Biochemist: The target is an integron-associated effector binding protein domain-containing protein from Listeriaceae.

Target sequence: MAFEIVELKKETFTGNKVEIPEFDPQKGFGPMSEIKAAAYTNFATNEKDYVGINASLDGLQYYIVASVNSESGDTTFDIPEGKYAKFVTSETDRPALDGFIGASYGEVSQSDTVGIAGSFNLEDLREVDFTLYIPVVSK

Starting binder sequence: MNKDKPSNELELAKLMRKLFVEAGLISQAADYLFAAIKGTPEFDKLMSAKNLEETVRKIREFIKRITN

In silico complex, binder last:
Amino acid sequence: MAFEIVELKKETFTGNKVEIPEFDPQKGFGPMSEIKAAAYTNFATNEKDYVGINASLDGLQYYIVASVNSESGDTTFDIPEGKYAKFVTSETDRPALDGFIGASYGEVSQSDTVGIAGSFNLEDLREVDFTLYIPVVSK
Amino acid sequence: MNKDKPSNELELAKLMRKLFVEAGLISQAADYLFAAIKGTPEFDKLMSAKNLEETVRKIREFIKRITN
């Protein structure tokens, strides 16, 4: 796998969050995948306007389903301007997408030029292909 | 000292998550990287620690490497 480093402008998203249970290595990502898929179905009122945001907030892990065009919801989240590692896949199945996210962190972790940063990542669900942005800093 | 050393994958994953949060990283990054490094020399280095103190030191070194 190869990845691109991109610069993103600040974006503000408003929507709703669900808590993700603590990871259990024996169960893998399945329980999280089920919760994320349900959250998207329940909260995204328009398929092409919404993103997913994985975020640690106040010591807990959340999945936020949000849009720049929404003014309602329990959560507002700002994606800061800065550098991001960009990963793209044509996978559509939620468990496959979560496996892809894991592989993407594996790739960034081996980089000699950038380091993993931030308490979030962005799943851009607005395009045909799933795009993941992991915040990074120069090494 | 090794009495509180992680004795299984769940305990190691919990320790990694705690230390990632201390470092200001998303807790799920620990989970994703735990899954991604299983079966690699990096994972073997984490599991080879003789006690909790050494396990923590190795995880913090890993975090420093992937963030710096």

Structural biologist: Every structure and outcome here is predicted, and none rests on a binding measurement.

Biochemist: Binder L10, in the first helix, rests on target P25. Is L10V predicted to bind more strongly, more weakly or about the same?

Structural biologist: About the same, so the starting design remains the current lead. Valine keeps target P25 and adds Q26, apparently covering this spot just as well.

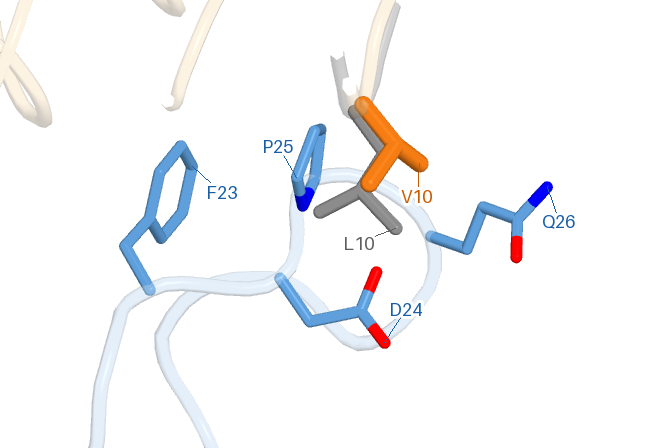
L10V beside target F23, D24, P25 and Q26, with the old side chain gray, the new one orange and the target blue. Here and below, any dashes link polar atoms that lie close in one sampled model; the text goes by what most predictions agree on, which may be fewer bonds.

Biochemist: Binder D31, in the second helix, lies against target F23. Could D31P weaken the interaction?

Structural biologist: Yes, it is predicted to. Proline still meets F23, but binder R17 loses its hydrogen bond to that residue's backbone, and binder A35 leaves target F29. Lacking an amide hydrogen, proline may distort the helix.

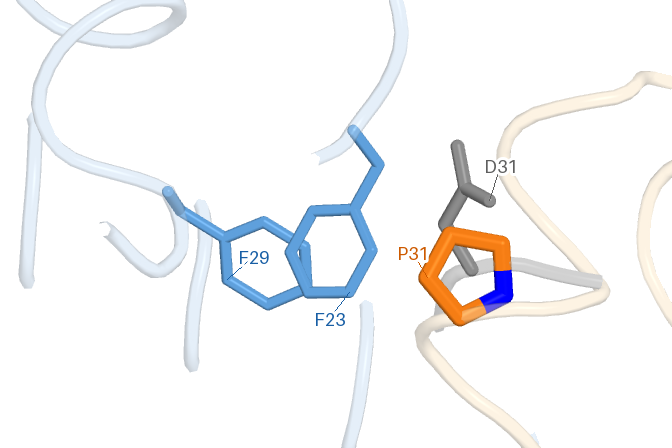
D31P with target F23 and F29.

Biochemist: The binder's terminal N68 only grazes target K139. Would you classify N68Y as enhancing, neutral or detrimental?

Structural biologist: Neutral for predicted affinity, so it is left out. Tyrosine also just brushes K139, suggesting this end contributes little.

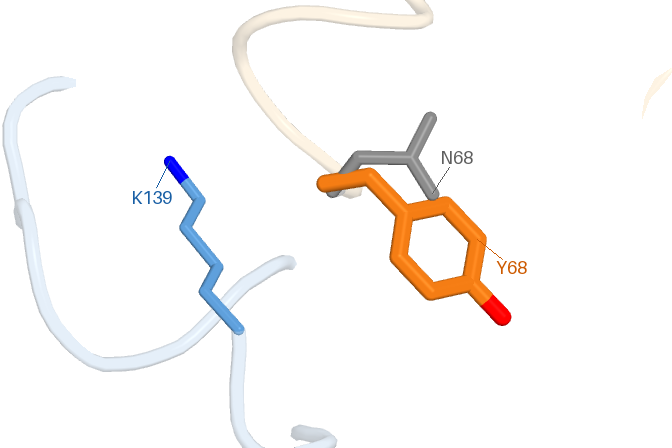
N68Y with target K139.

Biochemist: Back to binder L10, on target P25. Does L10S weaken or strengthen the association?

Structural biologist: Neither, in the prediction. Serine only skims target D24, P25 and Q26, so a hydrophobic side chain seems dispensable here.

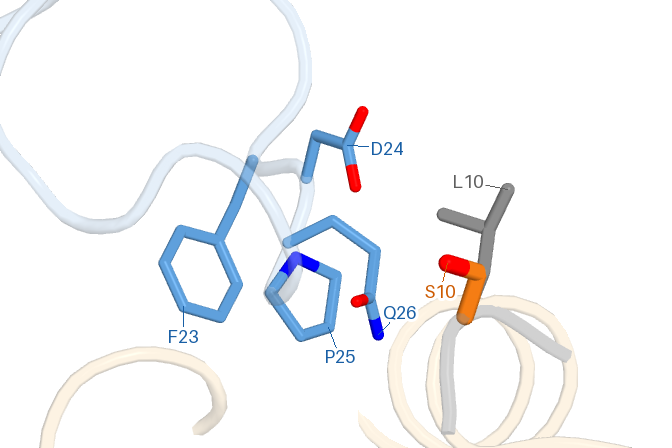
L10S with target F23, D24, P25 and Q26.

Biochemist: Binder I66, in the fourth helix, touches target S109 and I116, with a backbone-to-backbone hydrogen bond to I116. Is I66Q stronger, weaker or unchanged?

Structural biologist: Essentially unchanged in predicted binding, so isoleucine stays. Glutamine gives up packing against I116 but keeps S109 and the backbone bond, which may matter more.

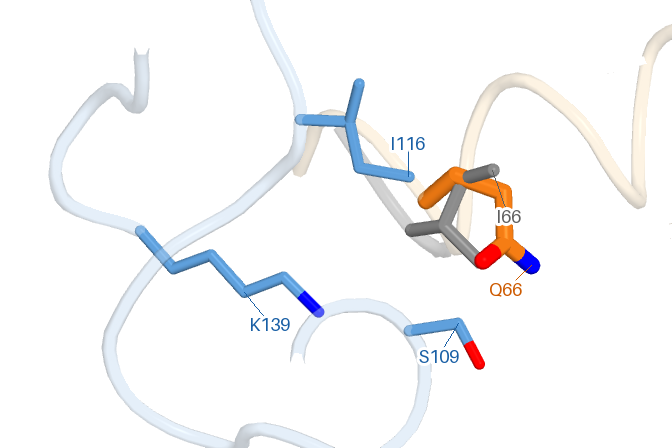
I66Q with target S109, I116 and K139.

Biochemist: Binder I26, in the loop before the second helix, contacts target N54, Q61, S119 and F120, and bonds backbone to backbone with G118. Could I26L weaken binding?

Structural biologist: Unlikely; it is predicted to strengthen it, and becomes the current lead. Leucine trades target Q61 for A55 and S56, keeping the rest. Binder Q28 gains a backbone hydrogen bond to target Q61, and binder F34 reaches target F23. Branching farther from the backbone probably fits this site better.

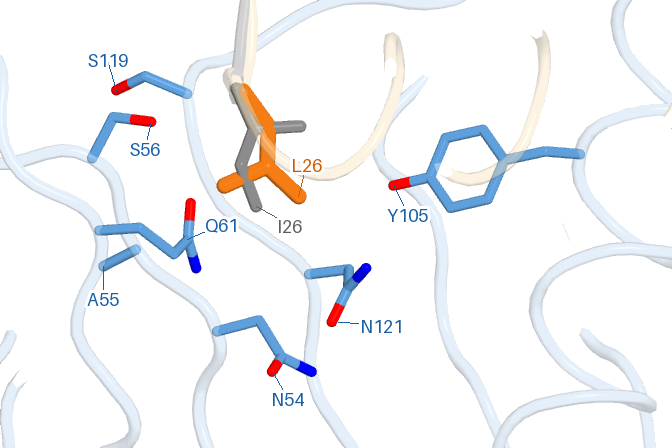
I26L with target N54, A55, S56, Q61, Y105, S119 and N121.

Biochemist: Binder E9 touches target P25, and binder L26 occupies that site by target N54 and F120. How do you classify E9D with L26E?

Structural biologist: Detrimental, by prediction. D9 keeps P25. E26 hydrogen-bonds to target Q61 but leaves S56, and binder Q28 loses its bond to Q61. Burying a charge may be costly, though the substitutions cannot be judged separately.

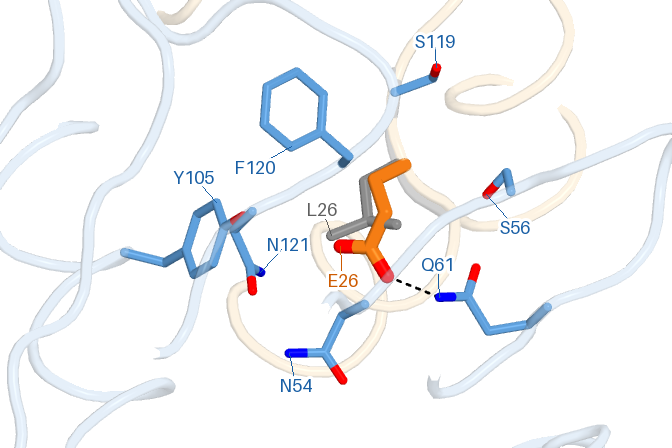
L26E with target N54, S56, Q61, Y105, S119, F120 and N121.

Biochemist: Binder I66 still meets target S109 and I116. Does I66M weaken or strengthen the association?

Structural biologist: It weakens the modelled association. Methionine keeps both neighbours and the backbone bond, and glutamine is tolerated, so the contacts don't explain this.

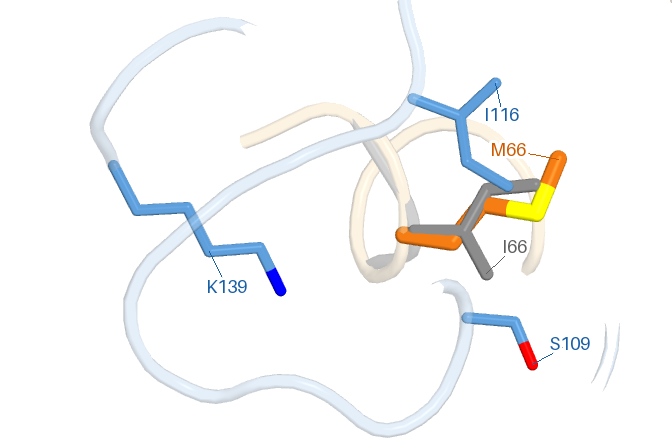
I66M with target S109, I116 and K139.

Biochemist: Binder A29, in the second helix, sits against target Y105. Is A29L stronger, weaker or unchanged?

Structural biologist: Weaker, as computed. Leucine adds target I116, but binder L33 loses target Y105, and binder Y32 loses target M32 and a hydrogen bond to K36. The extra bulk probably displaces the helix.

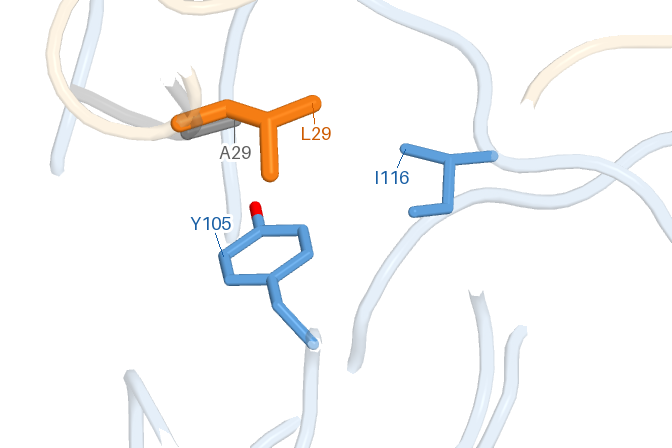
A29L with target Y105 and I116.

Biochemist: Binder L26 lies along target N54, A55 and S56, and binder L33 against target Y105. Could L26I with L33I weaken the interaction?

Structural biologist: Yes, weaker binding is expected. I26 exchanges A55 and S56 for target Q61, while I33 only grazes target Y105, S109 and I116. Undoing the earlier gain at 26 probably contributes; the share from L33I is unknown.

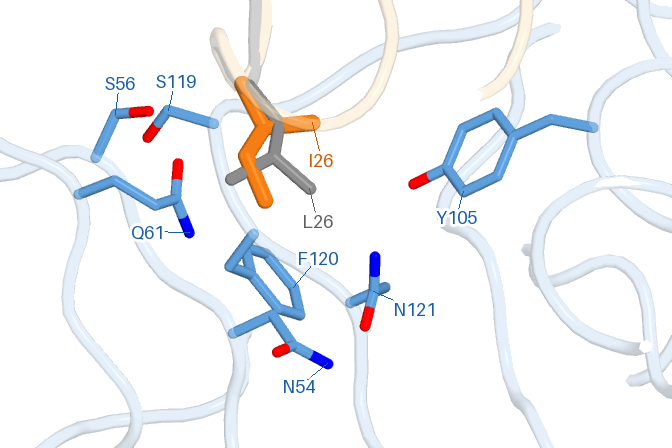
L26I with target N54, S56, Q61, Y105, S119, F120 and N121.

Biochemist: Binder L25, in the loop, touches target A117. Binder S27, starting the second helix, hydrogen-bonds to target S56 and Q61. How do you classify L25I with S27G?

Structural biologist: Enhancing for predicted affinity, making this variant the current lead. I25 adds target I116, and G27 bonds to S56 and Q61 through its backbone alone. Binder L26 reaches target N121, while binder R17 meets target Q61 and bonds to the backbone of P21. The loop may settle closer, but neither substitution can take sole credit.

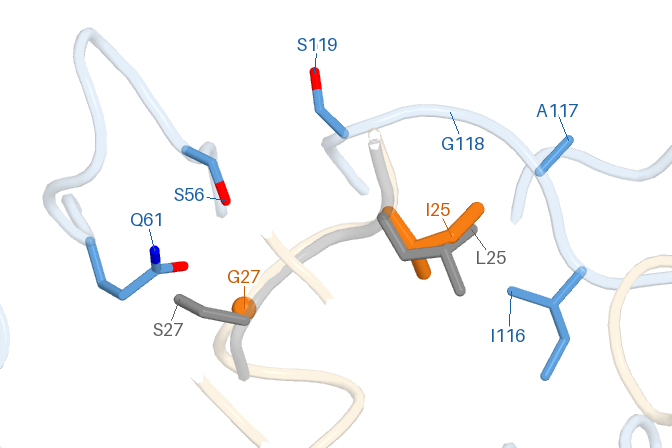
L25I and S27G with target S56, Q61, I116, A117, G118 and S119.

Biochemist: Binder T67, in the fourth helix, brushes target G115, I116 and V137. Does T67S weaken or strengthen the association?

Structural biologist: Neither is predicted, so threonine stays. Serine makes the same light contacts, suggesting the methyl group matters little, although binder I25 slips off target I116 and A117.

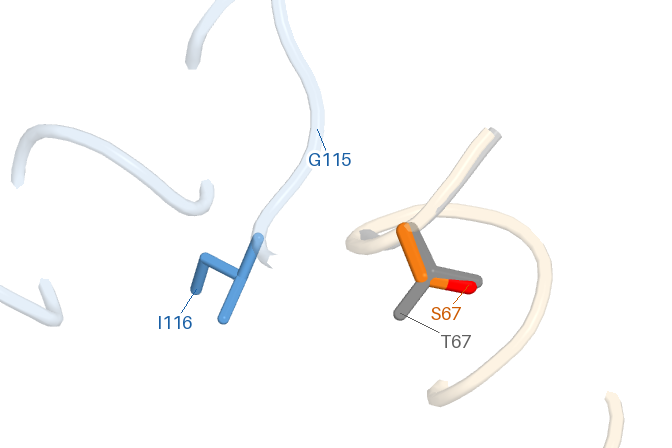
T67S with target G115 and I116.

Biochemist: Binder L10 touches target D24 and P25. Binder Y32, in the second helix, nestles among target F29, M32, I101, G102 and Y105, hydrogen-bonding to K36 and D98. Is L10R with Y32V stronger, weaker or unchanged?

Structural biologist: Predicted to be weaker. R10 forms salt bridges with target E22 and D24, but V32 retains only F29, G102 and Y105, without the hydrogen bonds. Since position 10 tolerates other changes, I suspect the lost tyrosine, though this variant doesn't isolate it.

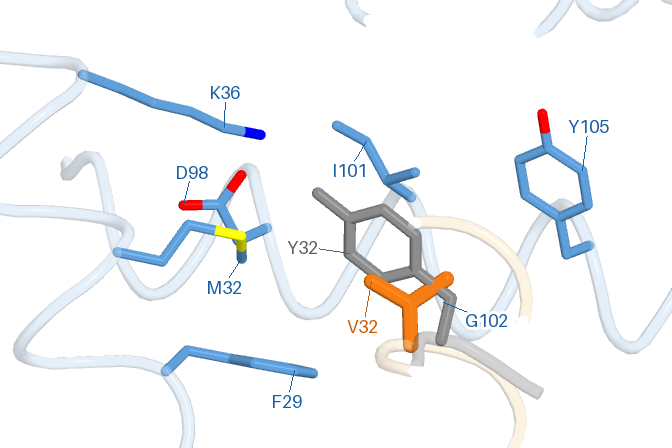
Y32V with target F29, M32, K36, D98, I101, G102 and Y105.

Biochemist: Binder V21, in the first helix, skims target S56, G59 and Q61. Could V21E weaken binding?

Structural biologist: Unlikely; predicted binding stays similar, and valine is kept. Glutamate hydrogen-bonds to Q61, perhaps only repaying the cost of shedding water.

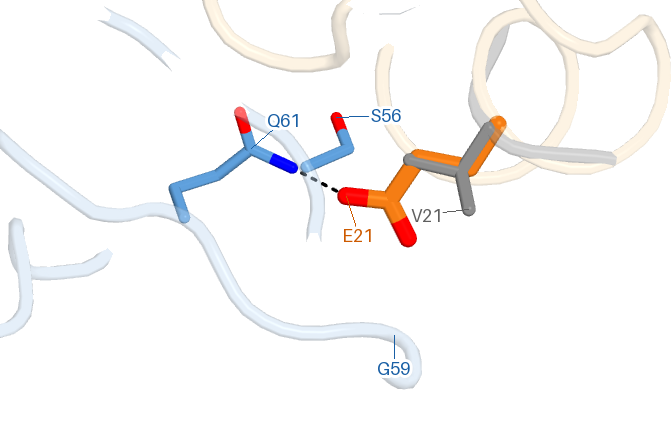
V21E with target S56, G59 and Q61.

Biochemist: Binder L26 contacts target N54, A55 and the stretch from G118 to N121. Binder Q28 touches target I20, N54 and Q61, hydrogen-bonding to Q61 and the Y62 backbone. How do you classify L26R with Q28L?

Structural biologist: Severely detrimental, by prediction. R26 meets only target S56 and S119, losing the G118 backbone bond. L28 touches target N54 and F120 but makes no hydrogen bonds. Binder R17 also loses target P21 and Q61. Together the substitutions seem to unseat this region.

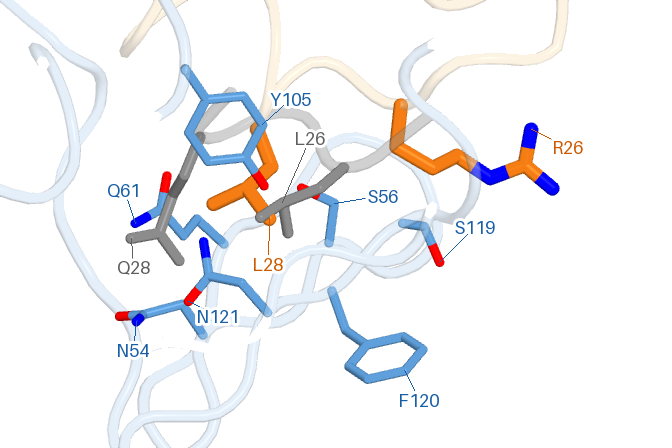
L26R and Q28L with target N54, S56, Q61, Y105, S119, F120 and N121.

Biochemist: Binder S7, in the loop before the first helix, has no lasting contact with the target. Does S7V weaken or strengthen the association?

Structural biologist: It strengthens the predicted association and becomes the current lead. Valine makes no lasting contact either, though binder A13 now reaches target F23. The effect may be indirect; the contacts offer no clear explanation.

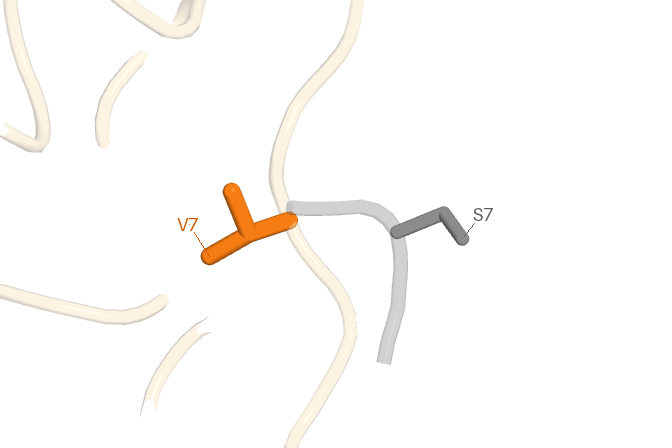
S7V, with no target residue near enough to be drawn.

Biochemist: Which design is best overall?

Structural biologist: That last variant, carrying S7V, L25I, I26L and S27G. It is predicted to bind far better than the starting design, with a confidently modelled interface.

Final binder sequence: MNKDKPVNELELAKLMRKLFVEAGILGQAADYLFAAIKGTPEFDKLMSAKNLEETVRKIREFIKRITN

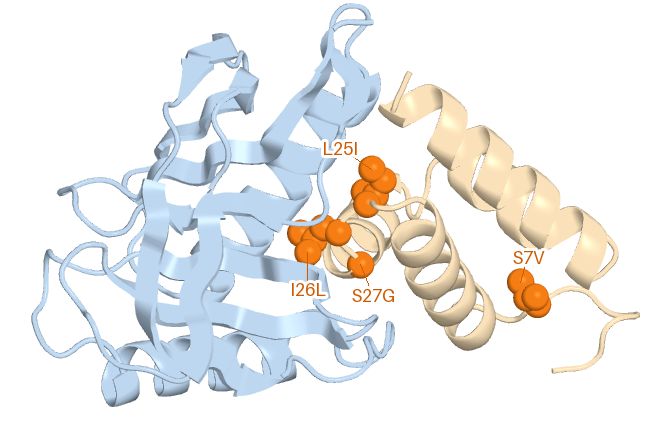
The final complex, with the target pale blue, the binder pale orange and the substituted side chains as orange spheres.

Biochemist: What does this target want from a binder?

Structural biologist: The predictions favor leucine at binder 26, lying by target N54, A55 and F120 with its backbone bonded to G118. They favor isoleucine at 25 and glycine at 27 as a pair, and glutamine at 28 for hydrogen bonds to target Q61 and Y62. Along the second helix, they favor a small residue at 29 and leucine at 33 against target Y105, and tyrosine at 32, whose ring packs by target F29 and I101 while its hydroxyl can reach K36 and D98. The support for 28, 32 and 33 comes from paired substitutions.

At the edges, binder A13, K14, R17 and F34 hold the target loop from P21 to P25, and binder I66 bonds to the backbone of target I116. Valine is favored at binder 7 for unclear reasons, while 10, 21, 67 and 68 look tolerant. The predictions argue against bulk at 29, proline at 31, methionine at 66 and probably charge at 26.